# Designing a nanobody against RaiA

The target is the ribosome-associated translation inhibitor RaiA, from the FCB group of bacteria.

Target sequence: MKISITARHFSISEETRAYVDNEIKKILKIFDRIISANIILEKIKDYEYETEIIVQAPIKTLTIHEKDEDLIKSVDLAVGKMIRQLKKYKGQFKTKHEKFNDDQ

Starting nanobody, numbered sequentially along the chain: QVQLAESGGGLVQPGGSLRLSCSASGGTSDVRYMGWYRQAPGKQRELVASIRFIGGSGTNYADSVKGRFTISRDNVEKRVYLEMNNLKPEDTAVYYCNAIAYYERYWGQGTQVTVSS

This is the structural model for those sequences.
Amino acid sequence: MKISITARHFSISEETRAYVDNEIKKILKIFDRIISANIILEKIKDYEYETEIIVQAPIKTLTIHEKDEDLIKSVDLAVGKMIRQLKKYKGQFKTKHEKFNDDQ
Amino acid sequence: QVQLAESGGGLVQPGGSLRLSCSASGGTSDVRYMGWYRQAPGKQRELVASIRFIGGSGTNYADSVKGRFTISRDNVEKRVYLEMNNLKPEDTAVYYCNAIAYYERYWGQGTQVTVSS
């Protein structure tokens, strides 16, 4: 499993990188079949940041974007959106897997 | 479900002061940010000030309020305060408490601040 954190057009502190890494690791615990997670942080302009999270899962790539006036808020919101999408995907994956053997 | 309760709005003269308060309830262990946005009629909602509770430190202020407004917090009670000094007519708006908790935004009902003679 591969985690990548990229900051575009600006630099981030070690503390910020550690925070993002820790939050992404929480995402990966939701579904053990995740292949990779790529996190892209971008400063669009003063007081406008975007966090993009791209998760490669079996048969599907999940992508989300969140913008905020504050970088870390954009990270928090993006992680939340990805958690919700992964829980939904995991439920669909589990339902497909258990379709014929409901009472195992 | 986090619930936010604002107080402290009202009518004040130019140059006057107000203090807004907001408290979070309903499971508050993951409150990461609290702060204030405002919206004047016909305008977009804008950030006024925010303060971090978890995952770092610091405050953010809109340029239009720097030096006049001060945000502070009580991390134990999960409260946030906005001291508004030297108020101007352009500060007239509905002020909304905002929080980020459990990776979601929560909003208060809003409190009217009117700066007028």
């Amino acid at each position: 499993m591969k985690i990548s954190i990229t900051a575009r057009h600006f630099s981030i502190s070690e503390e910020t990188r550690a925070y993002v890494d820790n939050e992404i690791k929480k995402i990966l615990k939701i579904f053990d079949r995740i292949i990779s997670a790529n996190i892209i942080l971008e400063k669009i302009k003063d007081y406008e940041y975007e966090t993009e999270i791209i998760v490669q899962a079996p048969i599907k790539t999940l992508t989300i974007h969140e913008k905020d006036e504050d970088l870390i808020k954009s990270v928090d919101l993006a992680v939340g959106k990805m958690i919700r999408q992964l829980k939904k995907y995991k439920g669909q994956f589990k339902t497909k897997h258990e379709k014929f053997n409901d009472d195992q | 479900q986090v619930q936010l309760a604002e107080s402290g709005g009202g009518l004040v003269q130019p140059g006057g002061s107000l203090r807004l308060s907001c408290s979070a309830s309903g499971g508050t262990s993951d409150v990461r940010y609290m702060g204030w946005y405002r919206q004047a009629p016909g305008k977009q909602r804008e950030l006024v000030a925010s303060i971090r509770f978890i995952g770092g430190s610091g405050t953010n202020y809109a340029d239009s309020v720097k030096g006049r407004f001060t945000i502070s917090r009580d991390n134990v009670e999960k409260r946030v305060y906005l001291e508004m000094n030297n108020l101007k007519p352009e500060d007239t708006a509905v002020y909304y408490c905002n929080a980020i908790a459990y990776y979601e935004r929560y909003w208060g009902q809003g409190t009217q601040v009117t700066v007028s003679s």

All structures here are predicted, and every statement about binding is inferred from them rather than measured.

## CDR1 and CDR2 against the target helices

The first mutant has histidine in place of Tyr33 in CDR1, with valine in place of Ile54 and alanine in place of Gly58 in CDR2. Its predicted binding strength is higher than that of the starting design. Tyr33 hydrogen-bonds to target Asp70 and rests against Lys73. The smaller histidine keeps Lys73, adds Ile72 and hydrogen-bonds to Asp76 instead. Val54 gains contact with target Tyr19, while Ala58 makes no lasting contact. The mutations cannot be credited separately here, and all three are carried forward in the template, the best design so far.

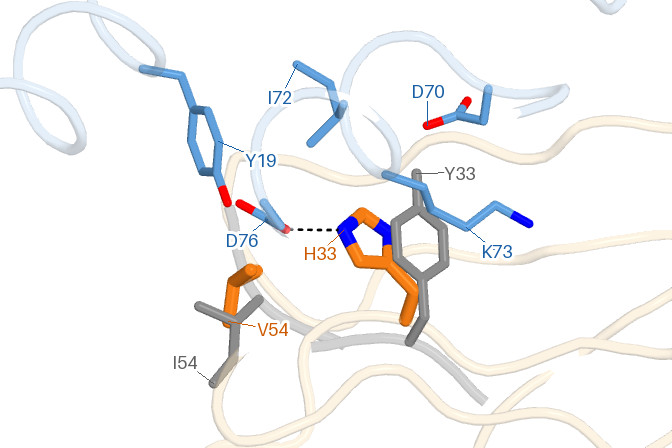
Histidine in place of Tyr33 and valine in place of Ile54, with old side chains gray, new ones orange, and target Tyr19, Asp70, Ile72, Lys73 and Asp76 blue. In every panel, a dashed line is a polar contact in that particular model; only those that persist from model to model count as bonds in the text.

## CDR3 and the surface around target Gly80

With serine in place of Tyr103, affinity is estimated to be far lower than the template's. The tyrosine lies across target Asp76, Val79, Gly80 and Ile83 and hydrogen-bonds to Glu23 on another helix. Serine retains only Gly80. A glycine leaves room on a helix surface for a broad ring, and serine is probably too small to fill it.

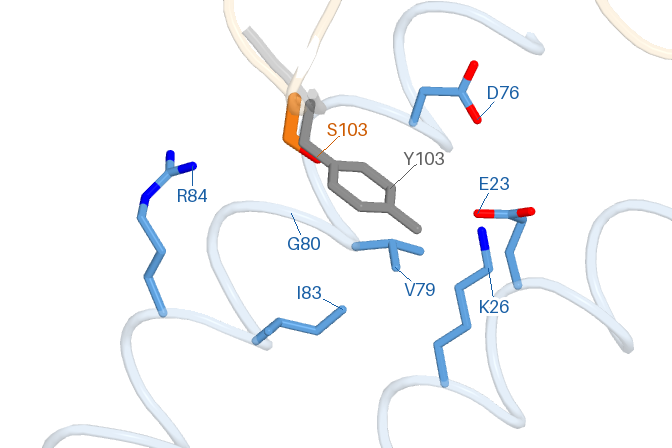
Serine in place of Tyr103, with target Glu23, Asp76, Val79, Gly80 and Ile83.

## The region around target Tyr19

For the mutant with asparagine in place of Arg32 and isoleucine in place of Val54, binding probably deteriorates sharply. In the template, Arg32 forms salt bridges with target Glu23 and Asp76, which a short, neutral amide cannot do. The mutant cannot be placed reliably on the target, so its contacts are unknown. Since the starting design accommodates Ile54, loss of the arginine is the likelier cause.

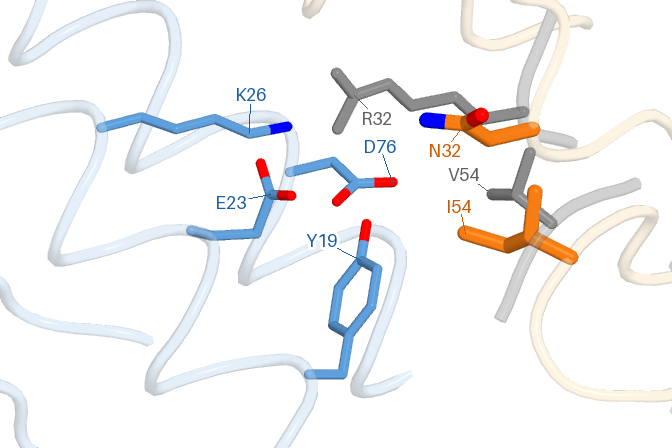
Asparagine in place of Arg32 and isoleucine in place of Val54, with target Tyr19, Glu23, Lys26 and Asp76.

With leucine in place of Gly55 in CDR2, predicted recognition of the target is better. Glycine only grazes target Glu15 and Tyr19, whereas leucine settles against both and reaches Ile72. Covering this partly nonpolar patch between helices apparently outweighs the loss of a hydrogen bond from binder Asn60 to target Asp70. Leu55 joins the template.

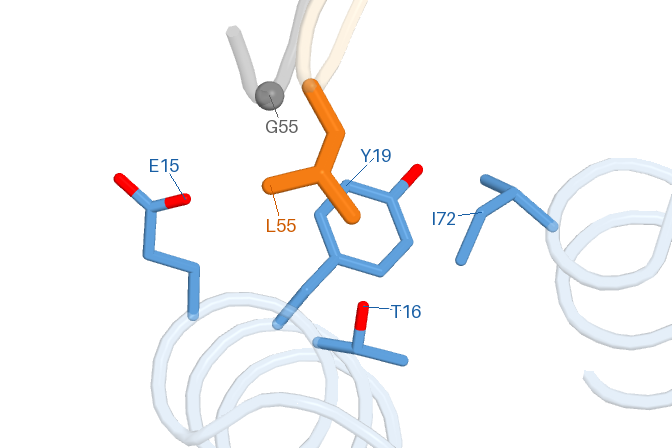
Leucine in place of Gly55, with target Glu15, Thr16, Tyr19 and Ile72.

## Contacts with the charged surface

Given glycine in place of Arg52, phenylalanine in place of Ile100 and leucine in place of Glu104, the binder is expected to bind much worse. Gly52 gives up the arginine's salt bridge to target Asp70 and its contact with Ile72. In CDR3, Leu104 loses the salt bridge to target Arg84, and Phe100 keeps Leu77 but trades Lys73 for Asp76. The lost charge pairs are a plausible cause, though no single mutation is isolated.

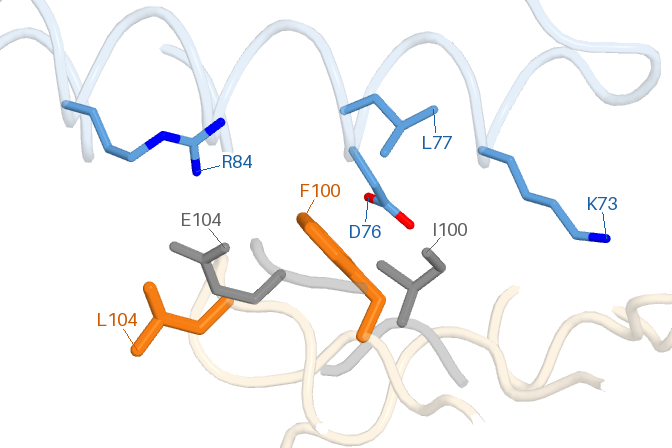
Phenylalanine in place of Ile100 and leucine in place of Glu104, with target Lys73, Asp76, Leu77 and Arg84.

With leucine in place of Val54 and tyrosine in place of Glu104, the modelled interface becomes weaker. Leucine meets target Tyr19 just as valine does, but the uncharged tyrosine only brushes Arg84. The missing salt bridge is the clearer difference, which suggests that this arginine prefers an acidic partner.

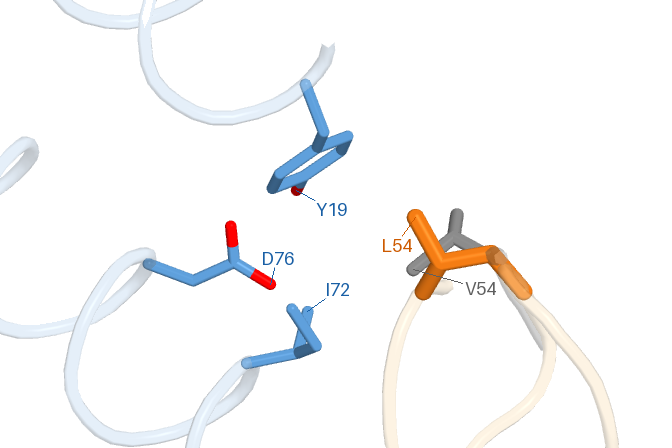
Leucine in place of Val54, with target Tyr19, Ile72 and Asp76.

Predicted binding strength with phenylalanine in place of His33 and tyrosine in place of Arg52 is lower than for the template. Phe33 still lies against target Ile72 and Lys73, but its ring has no polar atom to bond with Asp76. Tyr52 keeps contact with Asp70 and Ile72, while the salt bridge to Asp70 becomes a neutral hydrogen bond. Packing is largely preserved, so the cost may lie in the polar interactions.

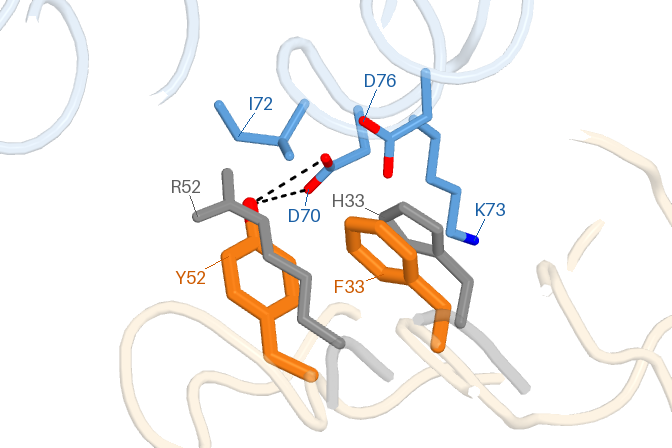
Phenylalanine in place of His33 and tyrosine in place of Arg52, with target Asp70, Ile72, Lys73 and Asp76.

The next mutant has glycine in place of Arg32, glycine in place of Ser50 and valine in place of Ala58. Its estimated affinity falls far below the template's. Ser50 and Ala58 make only glancing contacts, with target Lys73 and Asp70 respectively. Arg32, by contrast, hydrogen-bonds to Tyr19 and pairs with Glu23 and Asp76, and glycine loses all of this. The arginine again seems important, despite lying near the target's positively charged Lys26.

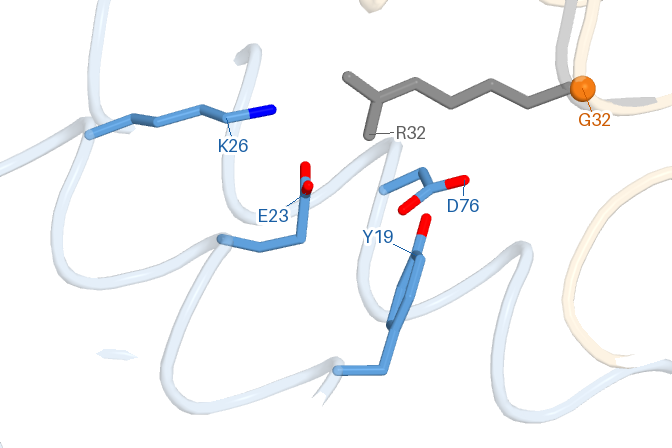
Glycine in place of Arg32, with target Tyr19, Glu23, Lys26 and Asp76.

## The CDR2 and CDR3 loops

With tryptophan in place of Phe53 in CDR2, binding probably stays about the same. Neither ring makes lasting contact with the target. Elsewhere, binder Tyr37 gains a hydrogen bond to target Glu69 and Arg52 lets go of Asp70, with no evident net effect. The template keeps Phe53.

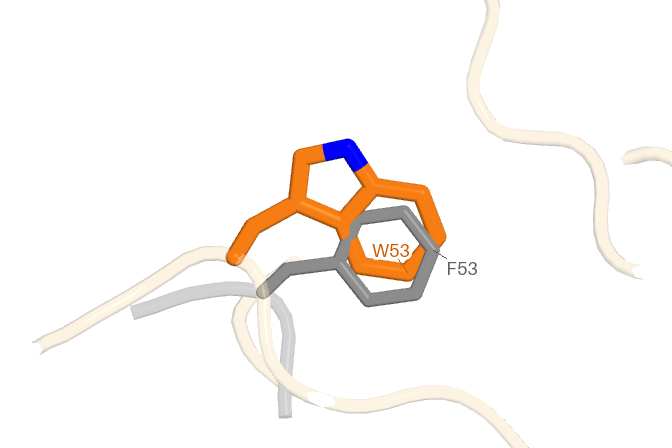
Tryptophan in place of Phe53, with no target residue close enough to be drawn.

With asparagine in place of Leu55, phenylalanine in place of Ala58 and asparagine in place of Tyr103, predicted recognition is much poorer. Asn55 leaves the patch formed by target Glu15, Tyr19 and Ile72, and Phe58 finds no partner. Asn103 merely skims Arg84, abandoning the tyrosine's contacts with Glu23, Val79, Gly80 and Ile83. The small polar amides seem unable to cover either surface, although the loss cannot be divided among the mutations.

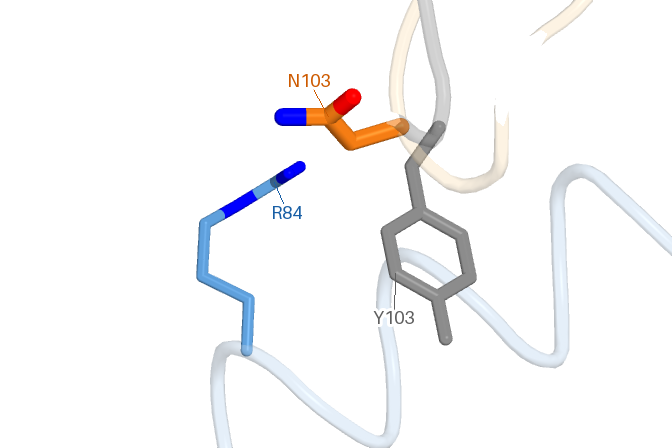
Asparagine in place of Tyr103 near target Arg84, with the old binder superimposed on the new pose.

Carrying asparagine in place of Tyr102 in CDR3, the binder is expected to bind about as well as before. Unlike its neighbor Tyr103, this residue has no persistent contact with the target in either form, which probably explains the tolerance. The template is unchanged.

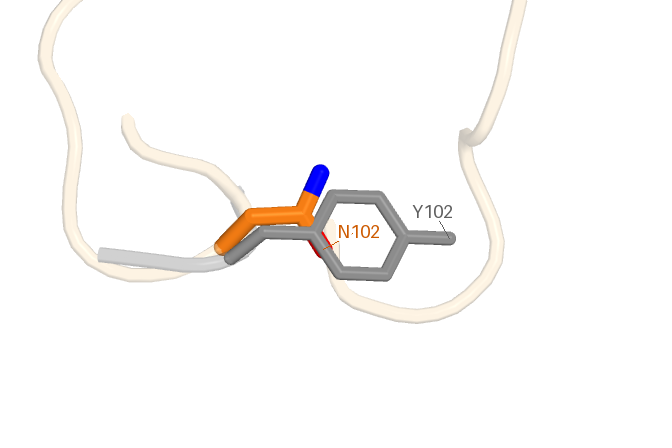
Asparagine in place of Tyr102, with no target residue close enough to be drawn.

With isoleucine in place of Tyr103 and aspartate in place of Glu104, the modelled interface becomes much weaker. Isoleucine keeps target Gly80 and Ile83 but loses Val79 and the hydrogen bond to Glu23. Aspartate preserves the negative charge yet no longer pairs with Arg84, perhaps because it is one carbon shorter. Binder Ile100 and Arg105 also come away from target Leu77, suggesting that CDR3 as a whole sits less well.

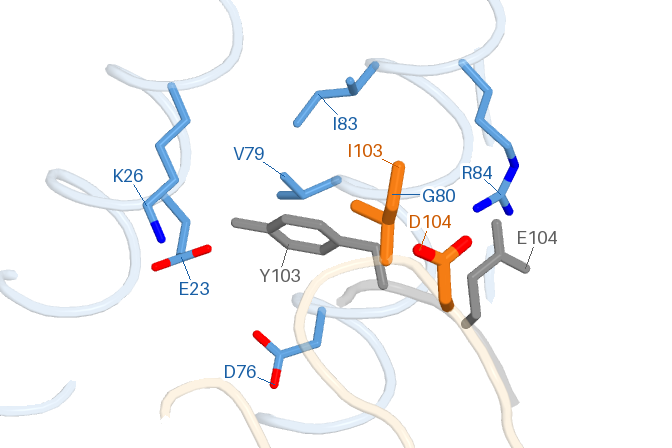
Isoleucine in place of Tyr103 and aspartate in place of Glu104, with target Glu23, Val79, Gly80, Ile83 and Arg84.

When tryptophan in place of Phe53 is combined with asparagine in place of Tyr102, predicted binding strength is higher than for the template. Each was neutral alone, and neither new residue engages the target. In the binder's framework, Tyr37 gains packing and a hydrogen bond with target Glu69, and the backbone of Tyr61 bonds to target Tyr47. Meanwhile, Arg52 loses its salt bridge to target Asp70. An indirect shift in the loops is possible, but the contacts do not clearly explain the gain. Both mutations enter the template.

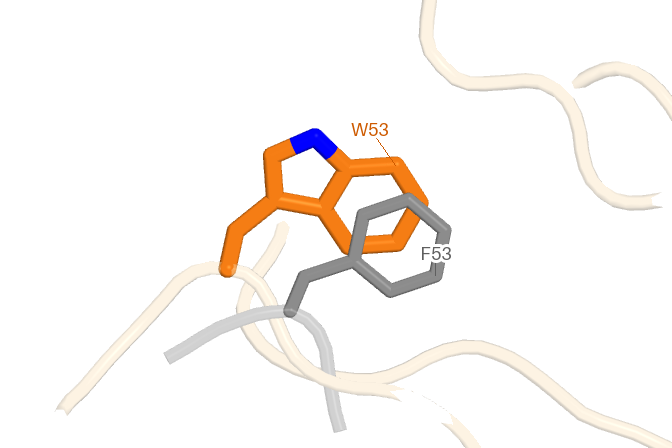
Tryptophan in place of Phe53 in the double mutant, with no target residue close enough to be drawn.

## The helix bearing target Ile72, Asp76 and Gly80

With valine in place of His33 and glutamate in place of Leu55, affinity is estimated to be far lower than the template's. Val33 touches target Lys73 but loses Ile72 and the hydrogen bond to Asp76. Glu55 leaves the leucine's site on Glu15, Thr16, Tyr19 and Ile72, and binder Val54 also loses Tyr19. A carboxylate is likely a poor match for a partly nonpolar patch edged by Glu15, though either mutation could account for the drop.

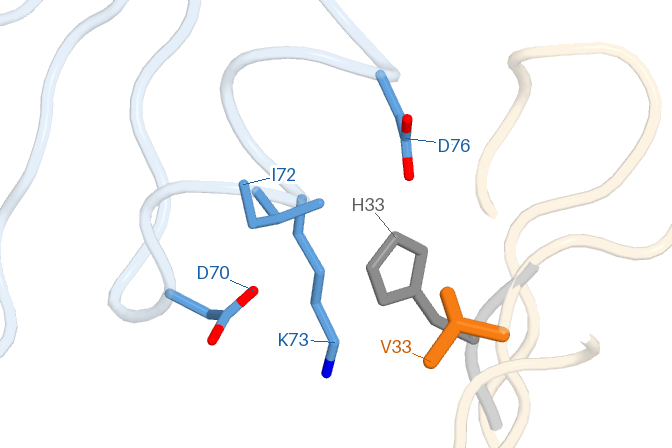
Valine in place of His33, with target Asp70, Ile72, Lys73 and Asp76.

With tyrosine in place of His33, restoring the starting residue, binding probably deteriorates greatly. The local contacts do not explain this: tyrosine lies against target Ile72, Lys73 and Asp76, keeps the hydrogen bond to Asp76 and adds bonds to the helix backbone. Farther away, however, binder Tyr61 and Asp63 lose their hydrogen bonds to target Tyr47, and Tyr37 loses its packing against Glu69. The larger ring may shift the binder at the expense of these framework contacts.

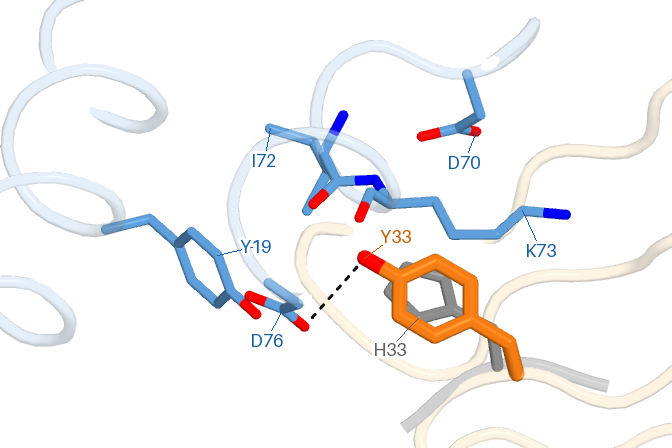
Tyrosine in place of His33, with target Asp70, Ile72, Lys73 and Asp76.

With threonine in place of Tyr103, predicted recognition is much poorer. Threonine touches target Val79 and Gly80 but loses Asp76, Ile83 and the hydrogen bond to Glu23. Like serine, it offers a hydroxyl, but apparently lacks the breadth to cover the helix and the length to reach Glu23.

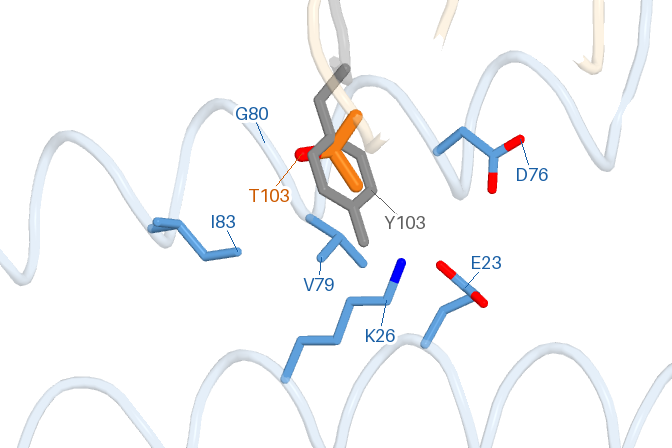
Threonine in place of Tyr103, with target Glu23, Asp76, Val79, Gly80 and Ile83.

## What RaiA asks of a binder

The best design carries His33, Trp53, Val54, Leu55, Ala58 and Asn102. It is predicted to bind far better than the starting nanobody, and its interface is modelled with confidence.

Its sequence is: QVQLAESGGGLVQPGGSLRLSCSASGGTSDVRHMGWYRQAPGKQRELVASIRWVLGSATNYADSVKGRFTISRDNVEKRVYLEMNNLKPEDTAVYYCNAIANYERYWGQGTQVTVSS

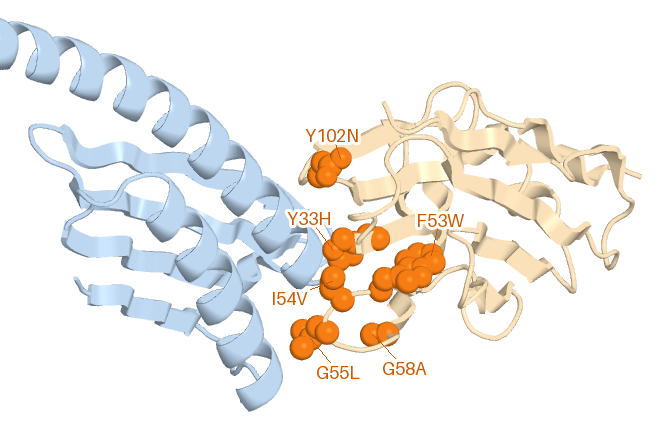
The final complex, with the target pale blue, the binder pale orange and the side chains that differ from the start shown as orange spheres.

The predictions favor a binder that spans the target's two contacted helices. The firmest evidence comes from single mutations. Binder position 103 favors tyrosine, which covers the surface around target Gly80 and bonds to Glu23. Position 55 favors a nonpolar side chain such as leucine against Tyr19 and Ile72. Position 33 favors histidine, compact and able to hydrogen-bond with Asp76.

Combined mutations suggest, less directly, keeping Arg32 for target Glu23 and Asp76, and Glu104 for Arg84. Binder Ile100 and Arg105 cover target Leu77, and the framework holds Glu69 and Tyr47, though these contacts are largely untested. Arg52 stays against target Ile72, but its salt bridge to Asp70 appears dispensable. Trp53 and Asn102 make no direct contact and are favored only together.

The predictions argue against smaller side chains at 103, polar or acidic ones at 55, loss of the charge at 32, and loss of charge or reach at 104. They also disfavor tyrosine at 33, where richer local contacts accompany poorer computed binding.